# Editing a minibinder against an AMP-binding protein

The target was the AMP-binding protein of Xenorhabdus bovienii.

Target sequence: SVLRENYQQQHHKPMPVNTLIALYLDRSLEMVISILAVLKAGGAYVPISPEYPPERVDFILQDSQTPCILTQQRYLAALAEYTRSLSDRPILIAAD

Starting binder: GESAEEERERLRRQAGDWYREYLDELYADMDLSEEEKERKKREEFREFMRALEEELDREEREQ

Predicted complex (target, then binder):
């Protein structure tokens, strides 16, 4: 699927089973598509609502240590800021 | 191995379980009665599952 192909292109390797993917998405069809993509790739996921307060987003990102955030174009700038201080910055993929 | 129909049922179950847990987390801190929380979660879950079935149908047609 789209997620697995993007992951392979950006990481130059297949997506490992149970890879934890953060989902930073509106509650919409994009969320449905993204969940299916993660499940078909054999991955696991952690949801992060765009409505969460910033400190909660920071905690989830730091605690999860996710290598990848699946998101939407309009959230890329905000996520770049959230991930700026992380030692291992996740790859940001816009699904739209 | 897993048939196409078995894969679809597994995906439906996994996505449904995940979205239910997501809704529980999302509504946990909301200032609503427990009755209103359950009503909203039930409605949102139903809408999610409908969209999921439509997307699975679309994918099968494109194979």
């Amino acid at each position: 699927s789209v997620l697995r192909e993007n992951y392979q292109q950006q990481h130059h390797k297949p997506m490992p089973v149970n890879t934890l993917i953060a989902l930073y998405l509106d509650r919409s069809l994009e969320m449905v598509i993204s969940i299916l993509a993660v499940l078909k790739a054999g991955g696991a996921y952690v949801p992060i609502s765009p409505e969460y307060p910033p400190e909660r987003v920071d905690f989830i990102l730091q605690d999860s240590q996710t290598p990848c955030i699946l998101t939407q174009q309009r959230y890329l700038a905000a996520l770049a800021e959230y991930t700026r201080s992380l030692s291992d910055r996740p790859i940001l993929i816009a699904a739209d | 191995g897993e048939s196409a129909e078995e894969e679809r049922e597994r995906l439906r179950r996994q996505a449904g379980d995940w979205y239910r847990e997501y809704l529980d987390e999302l509504y946990a801190d909301m200032d609503l009665s427990e009755e209103e929380k359950e009503r909203k979660k039930r409605e949102e879950f139903r809408e999610f599952m409908r969209a999921l079935e439509e997307e699975l149908d679309r994918e099968e047609r494109e194979q």

Every structure and every effect on binding described here came from computation, not from laboratory measurement.

## Lysine in place of Gln14

The first design put lysine in place of the binder's Gln14, and its predicted affinity came out far ahead of the start. Both side chains rested on target Leu39. Elsewhere, binder Leu26 gained target Tyr52, while binder Trp18 lost target Leu23 and Ile35. These shifts did not readily explain so large a gain. This design became the running best.

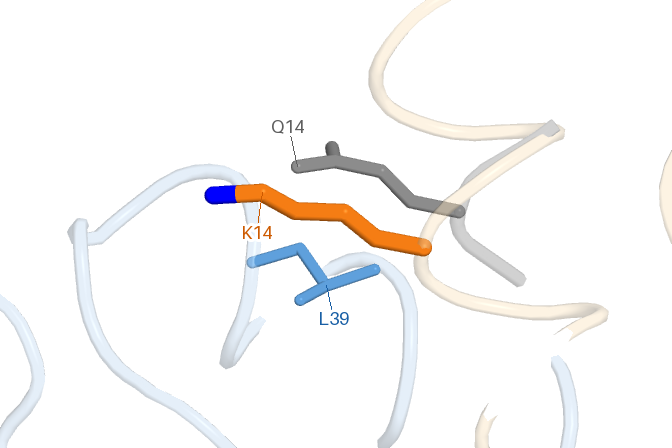
Lysine (orange) in place of Gln14 (gray), with target Leu39 (blue). The close-ups each come from a single predicted structure, whose polar contacts are dashed; only those that persist from model to model count as bonds in the text.

## Glutamine in place of Glu55, leucine in place of Glu59

Taken together, glutamine in place of Glu55 and leucine in place of Glu59 appeared to disfavor predicted binding strongly. On the binder's second helix, Glu55 had lain against target Ile33 and Leu36, and Glu59 had formed a salt bridge with target Lys40. The variant could not be placed reliably. Leucine's inability to pair with a charge was one plausible cause.

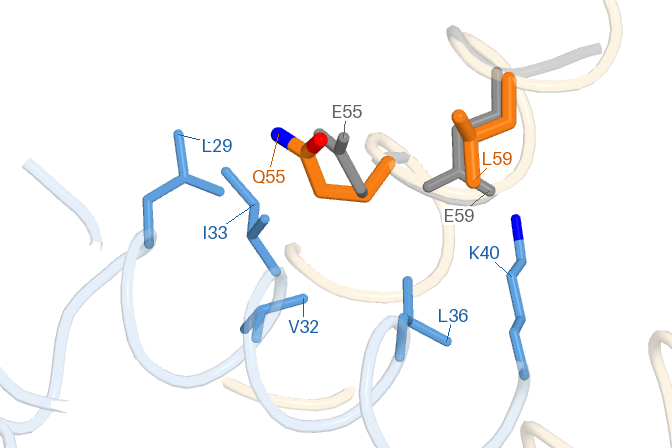
Binder Gln55 and Leu59, overlaid on the earlier pose, with target Leu29, Val32, Ile33, Leu36 and Lys40.

## Arginine in place of Leu11, proline in place of Asp29

For arginine in place of Leu11 with proline in place of Asp29, the computed verdict was highly detrimental. The binder's first-helix Leu11 had nestled against target Leu36, Leu39 and Lys40, and its loop residue Asp29 had paired with target Arg56. No trustworthy pose emerged. A charge in a greasy patch, a lost salt bridge or a stiffened loop could each have been responsible.

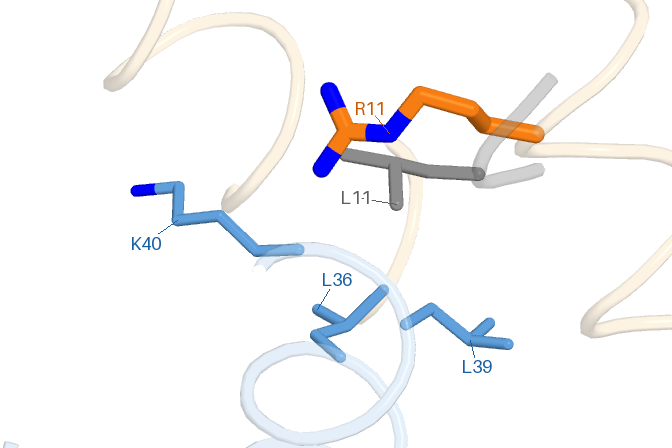
Arginine in place of Leu11, with target Leu36, Leu39 and Lys40.

## Isoleucine in place of Ala15, glutamine in place of Glu44

With isoleucine in place of Ala15 and glutamine in place of Glu44, modelled affinity fell far behind the running best. Binder Ala15 had made a backbone hydrogen bond to target Tyr45, and binder Glu44 a salt bridge to target Arg27. The new pose was uncertain; isoleucine may have crowded a close approach, while glutamine removed a complementary charge.

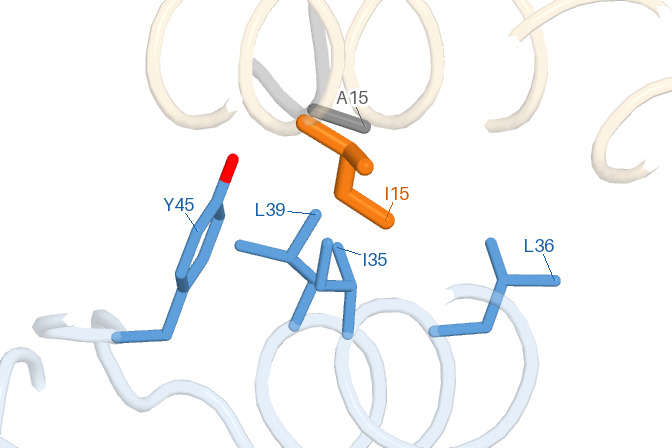
Isoleucine in place of Ala15, overlaid on the earlier pose, with target Ile35, Leu36, Leu39 and Tyr45.

## Aspartate in place of Glu25, leucine in place of Ala51

As a pair, aspartate in place of Glu25 and leucine in place of Ala51 were predicted to favor binding. Binder Glu25 had grazed target Tyr52 and Arg56, whereas aspartate made no lasting contact. Binder Ala51 had brushed target Val32, and leucine extended that light touch to target Ser28 and Leu29. Extra hydrophobic coverage may have helped, although binder Leu26 lost target Tyr52. Both edits joined Lys14 in the running best.

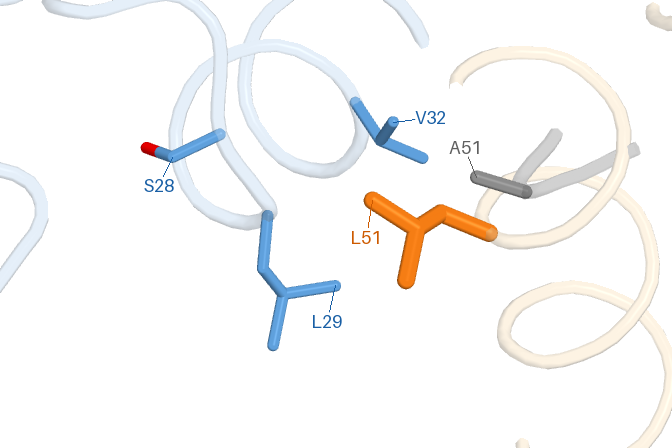
Leucine in place of Ala51, with target Ser28, Leu29 and Val32.

## Alanine in place of Leu51, leucine in place of Glu59

The prediction for alanine in place of Leu51 with leucine in place of Glu59 was severely detrimental. The edits shortened the side chain near target Ser28, Leu29 and Val32 and removed the acid facing target Lys40, leaving no dependable pose. Alanine had served in earlier running bests, so suspicion fell on binder Leu59, now part of two large losses.

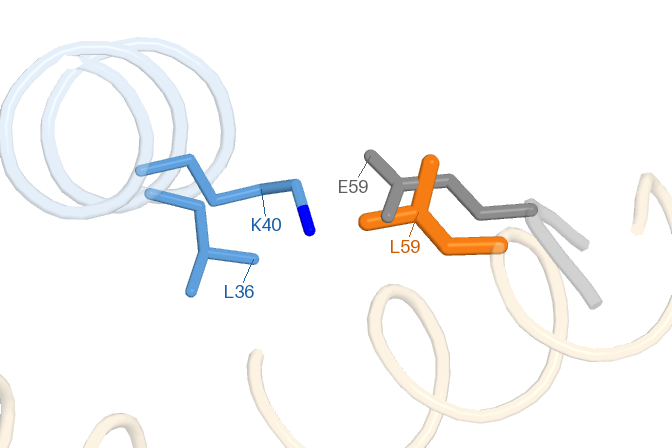
Leucine in place of Glu59, with target Leu36 and Lys40.

## Methionine in place of Tyr22 and of Leu51

With methionine in place of both Tyr22 and Leu51, expected affinity came out behind the running best. Binder Met22 kept tyrosine's contacts with target Arg27 and Pro47, and binder Met51 sat more firmly on target Ser28 and Val32 than leucine had. The contacts did not explain the loss, though a flexible chain may have been a poor substitute for a flat, rigid ring.

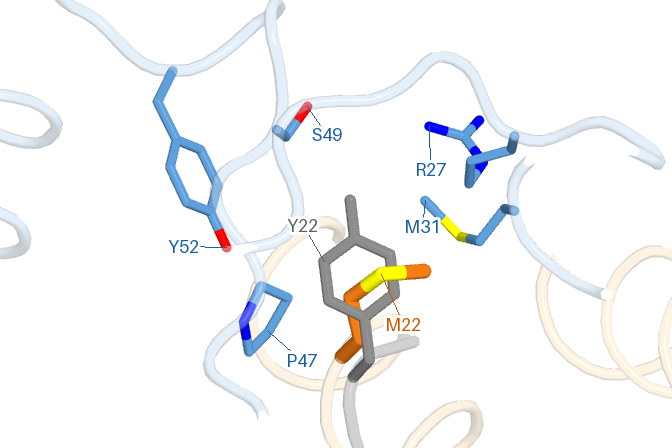
Methionine in place of Tyr22, with target Arg27, Met31, Pro47, Ser49 and Tyr52.

## Glutamate in place of Asp29, isoleucine in place of Glu44

Together, glutamate in place of Asp29 and isoleucine in place of Glu44 appeared to disfavor modelled binding greatly. Neither new side chain held on to the target, so the respective salt bridges to target Arg56 and Arg27 vanished. Glutamate kept aspartate's charge yet lost its partner, suggesting that geometry also mattered in the binder's loop.

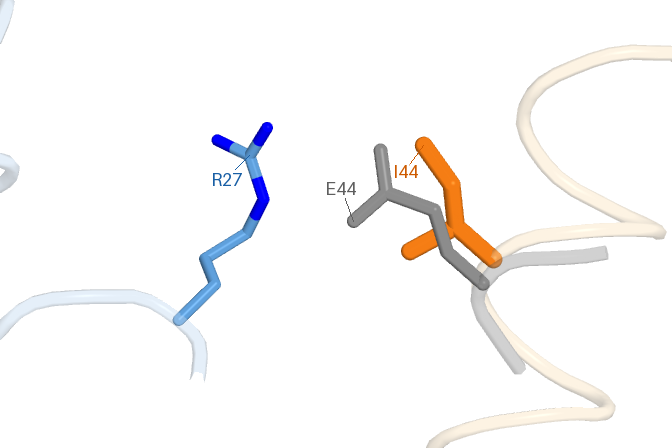
Isoleucine in place of Glu44, with target Arg27.

## Tyrosine in place of Leu26, glutamine in place of Asp29

Tyrosine in place of Leu26 with glutamine in place of Asp29 drew a detrimental prediction. Binder Tyr26 stayed on target Arg27, reached target Ser49 and hydrogen-bonded to target Glu51. Binder Gln29 met target Arg56 with a hydrogen bond instead of a salt bridge. Perhaps the added contacts could not repay the lost charge pairing.

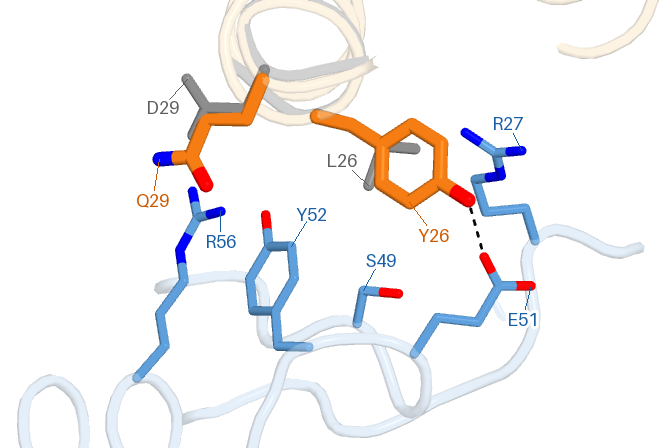
Binder Tyr26 and Gln29, with target Arg27, Ser49, Glu51, Tyr52 and Arg56.

## Glycine in place of Trp18, glutamine in place of Glu55

With glycine in place of Trp18 and glutamine in place of Glu55, predicted affinity came out ahead of the running best. Tryptophan had covered target Ile35, Tyr45 and Pro47; glycine only skimmed Tyr45. However, binder Ala15 gained a backbone hydrogen bond to that tyrosine, and binder Leu26 regained target Tyr52, so removing bulk may have let the first helix settle.

Binder Gln55 kept glutamate's contacts with target Val32, Ile33 and Leu36, a hydrophobic patch that might suit a neutral side chain. Neither edit could be credited alone, and both were carried forward.

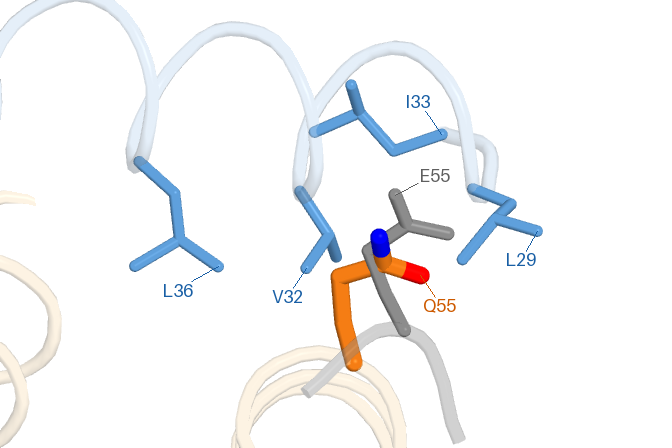
Glutamine in place of Glu55, with target Leu29, Val32, Ile33 and Leu36.

## Histidine in place of Lys14

Taken on its own, histidine in place of Lys14 appeared neutral for predicted binding. It leaned on target Leu39 as lysine had, suggesting that a full positive charge was unnecessary here. The running best kept lysine.

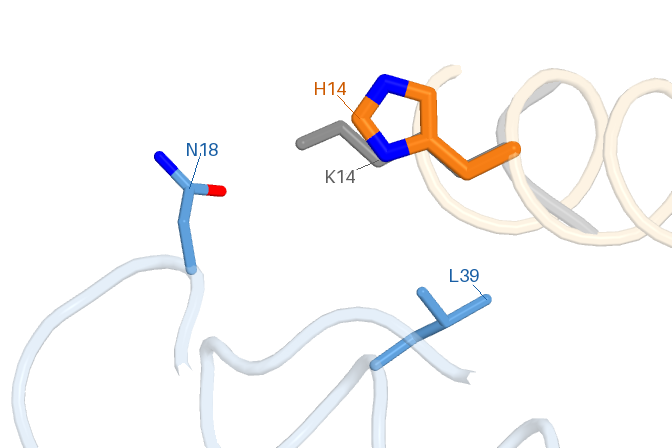
Histidine in place of Lys14, with target Asn18 and Leu39.

## Isoleucine in place of Leu11, arginine in place of Gln55

For isoleucine in place of Leu11 with arginine in place of Gln55, the computed verdict was inconsequential. Isoleucine, similarly hydrophobic, preserved the contacts with target Leu39 and Lys40. Arginine held target Ile33 and Leu36, probably through its hydrocarbon stem, but lost target Val32, against which binder Leu51 now packed. Neither edit was kept.

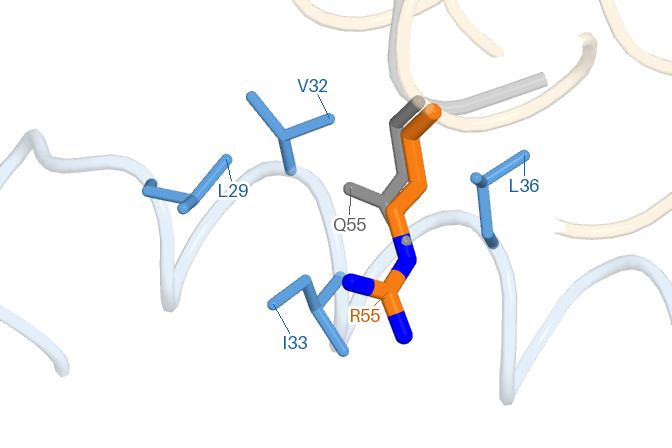
Arginine in place of Gln55, with target Leu29, Val32, Ile33 and Leu36.

## Asparagine in place of Arg10, aspartate in place of Glu59

With asparagine in place of Arg10 and aspartate in place of Glu59, modelled affinity came out about even. Asparagine gave up only a glancing touch on target Leu39, and binder Gln55 slipped off target Val32. Aspartate preserved the salt bridge to target Lys40, suggesting that charge mattered more than length there. The running best stood.

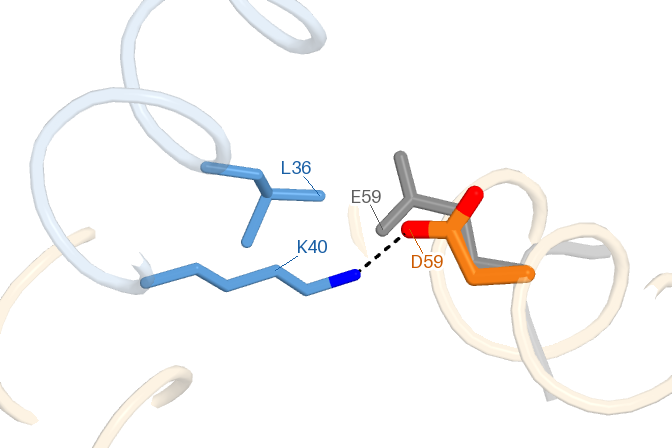
Aspartate in place of Glu59, with target Leu36 and Lys40.

## Phenylalanine in place of Ala15, tyrosine in place of Glu44

In combination, phenylalanine in place of Ala15 and tyrosine in place of Glu44 were predicted to disfavor binding heavily. The original residues had supplied a backbone hydrogen bond to target Tyr45 and the salt bridge to target Arg27; the variant found no convincing position. Again, added bulk and a lost acid came together, so their effects could not be separated.

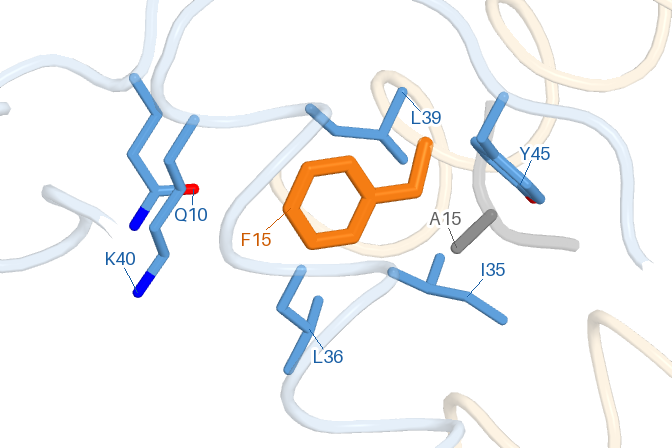
Phenylalanine in place of Ala15, with target Gln10, Ile35, Leu36, Leu39, Lys40 and Tyr45.

## Isoleucine in place of Lys14, leucine in place of Tyr19

Isoleucine in place of Lys14 with leucine in place of Tyr19 was computed to be detrimental. Isoleucine still met target Leu39, while binder Leu19 traded a backbone hydrogen bond to target Tyr45 for packing against target Ile35. Binder Phe48 left that isoleucine for target Arg27 and Met31, and binder Leu26 and Gln55 lost target Tyr52 and Val32, respectively. This wider rearrangement may have been the cost.

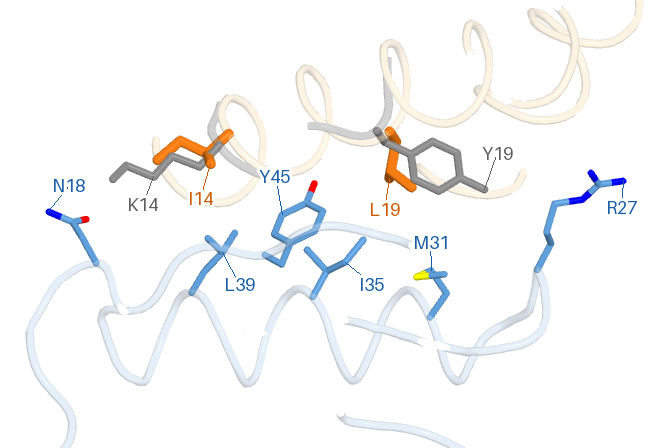
Binder Ile14 and Leu19, with target Asn18, Arg27, Met31, Ile35, Leu39 and Tyr45.

## Phenylalanine in place of Leu56, tyrosine in place of Glu59

With phenylalanine in place of Leu56 and tyrosine in place of Glu59, expected affinity was roughly level with the running best. Phenylalanine retained target Leu36, and tyrosine lay against target Leu36 and Lys40. Binder Glu7 took over the salt bridge to that lysine. This, with the ring's packing, might explain why losing the acid was tolerated here. Neither edit was adopted.

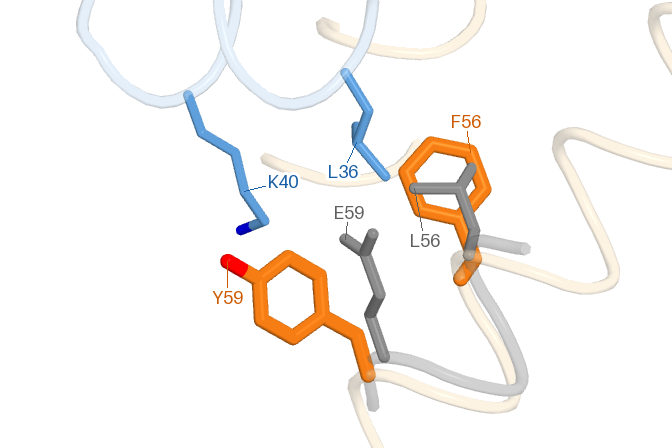
Binder Phe56 and Tyr59, with target Leu36 and Lys40.

## Aspartate in place of Gly18, valine in place of Leu56

Taken together, aspartate in place of Gly18 and valine in place of Leu56 appeared neutral for computed binding. Valine maintained the contact with target Leu36. Unlike glycine, aspartate packed against target Tyr45 and hydrogen-bonded to it, but binder Ala15 and Tyr19 lost their backbone bonds to that residue. The exchange seemingly balanced out, and the running best was unchanged.

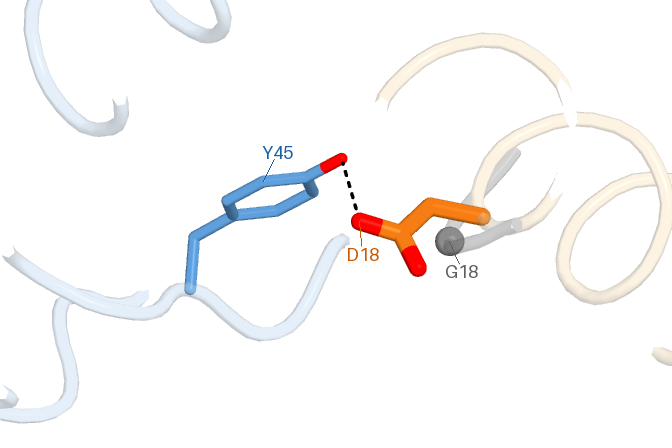
Aspartate in place of Gly18, with target Tyr45.

## The overall best and what this target wanted

The best design carried lysine in place of Gln14, glycine in place of Trp18, aspartate in place of Glu25, leucine in place of Ala51 and glutamine in place of Glu55. It was predicted to bind far better than the start, through a confidently modelled interface.

Final binder: GESAEEERERLRRKAGDGYREYLDDLYADMDLSEEEKERKKREEFREFMRLLEEQLDREEREQ

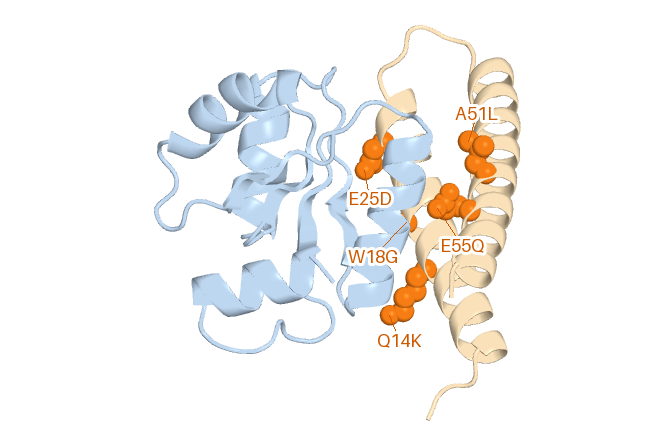
The final complex, with the target pale blue, the binder pale orange and side chains that differ from the start as orange spheres.

The predictions favored hydrophobic side chains at binder positions 11, 48, 52 and 56, covering the target helix that bore Val32, Ile35, Leu36 and Leu39. Hydrophobic swaps at 11 and 56 were tolerated. Nearby, binder position 14 did well with lysine or histidine, 51 with leucine, and 55 with glutamine or arginine.

On the binder's first helix, they favored small residues at 15 and 18, with Ala15 and Tyr19 making backbone hydrogen bonds to target Tyr45. Binder Tyr22 and Leu26 covered target Arg27, Pro47, Ser49 and Tyr52.

They also favored acids opposite the target's basic residues: binder Glu44 for target Arg27, and an acid at binder position 59, or possibly 7, for target Lys40. Binder Asp29 looked worth keeping, although its bridge to target Arg56 was not among the final contacts.

The binder changes to avoid, each seen only alongside another edit, were arginine at 11, bulk at 15, leucine at 59, loss of the tyrosine at 19 or 22, and replacement of Asp29 or Glu44.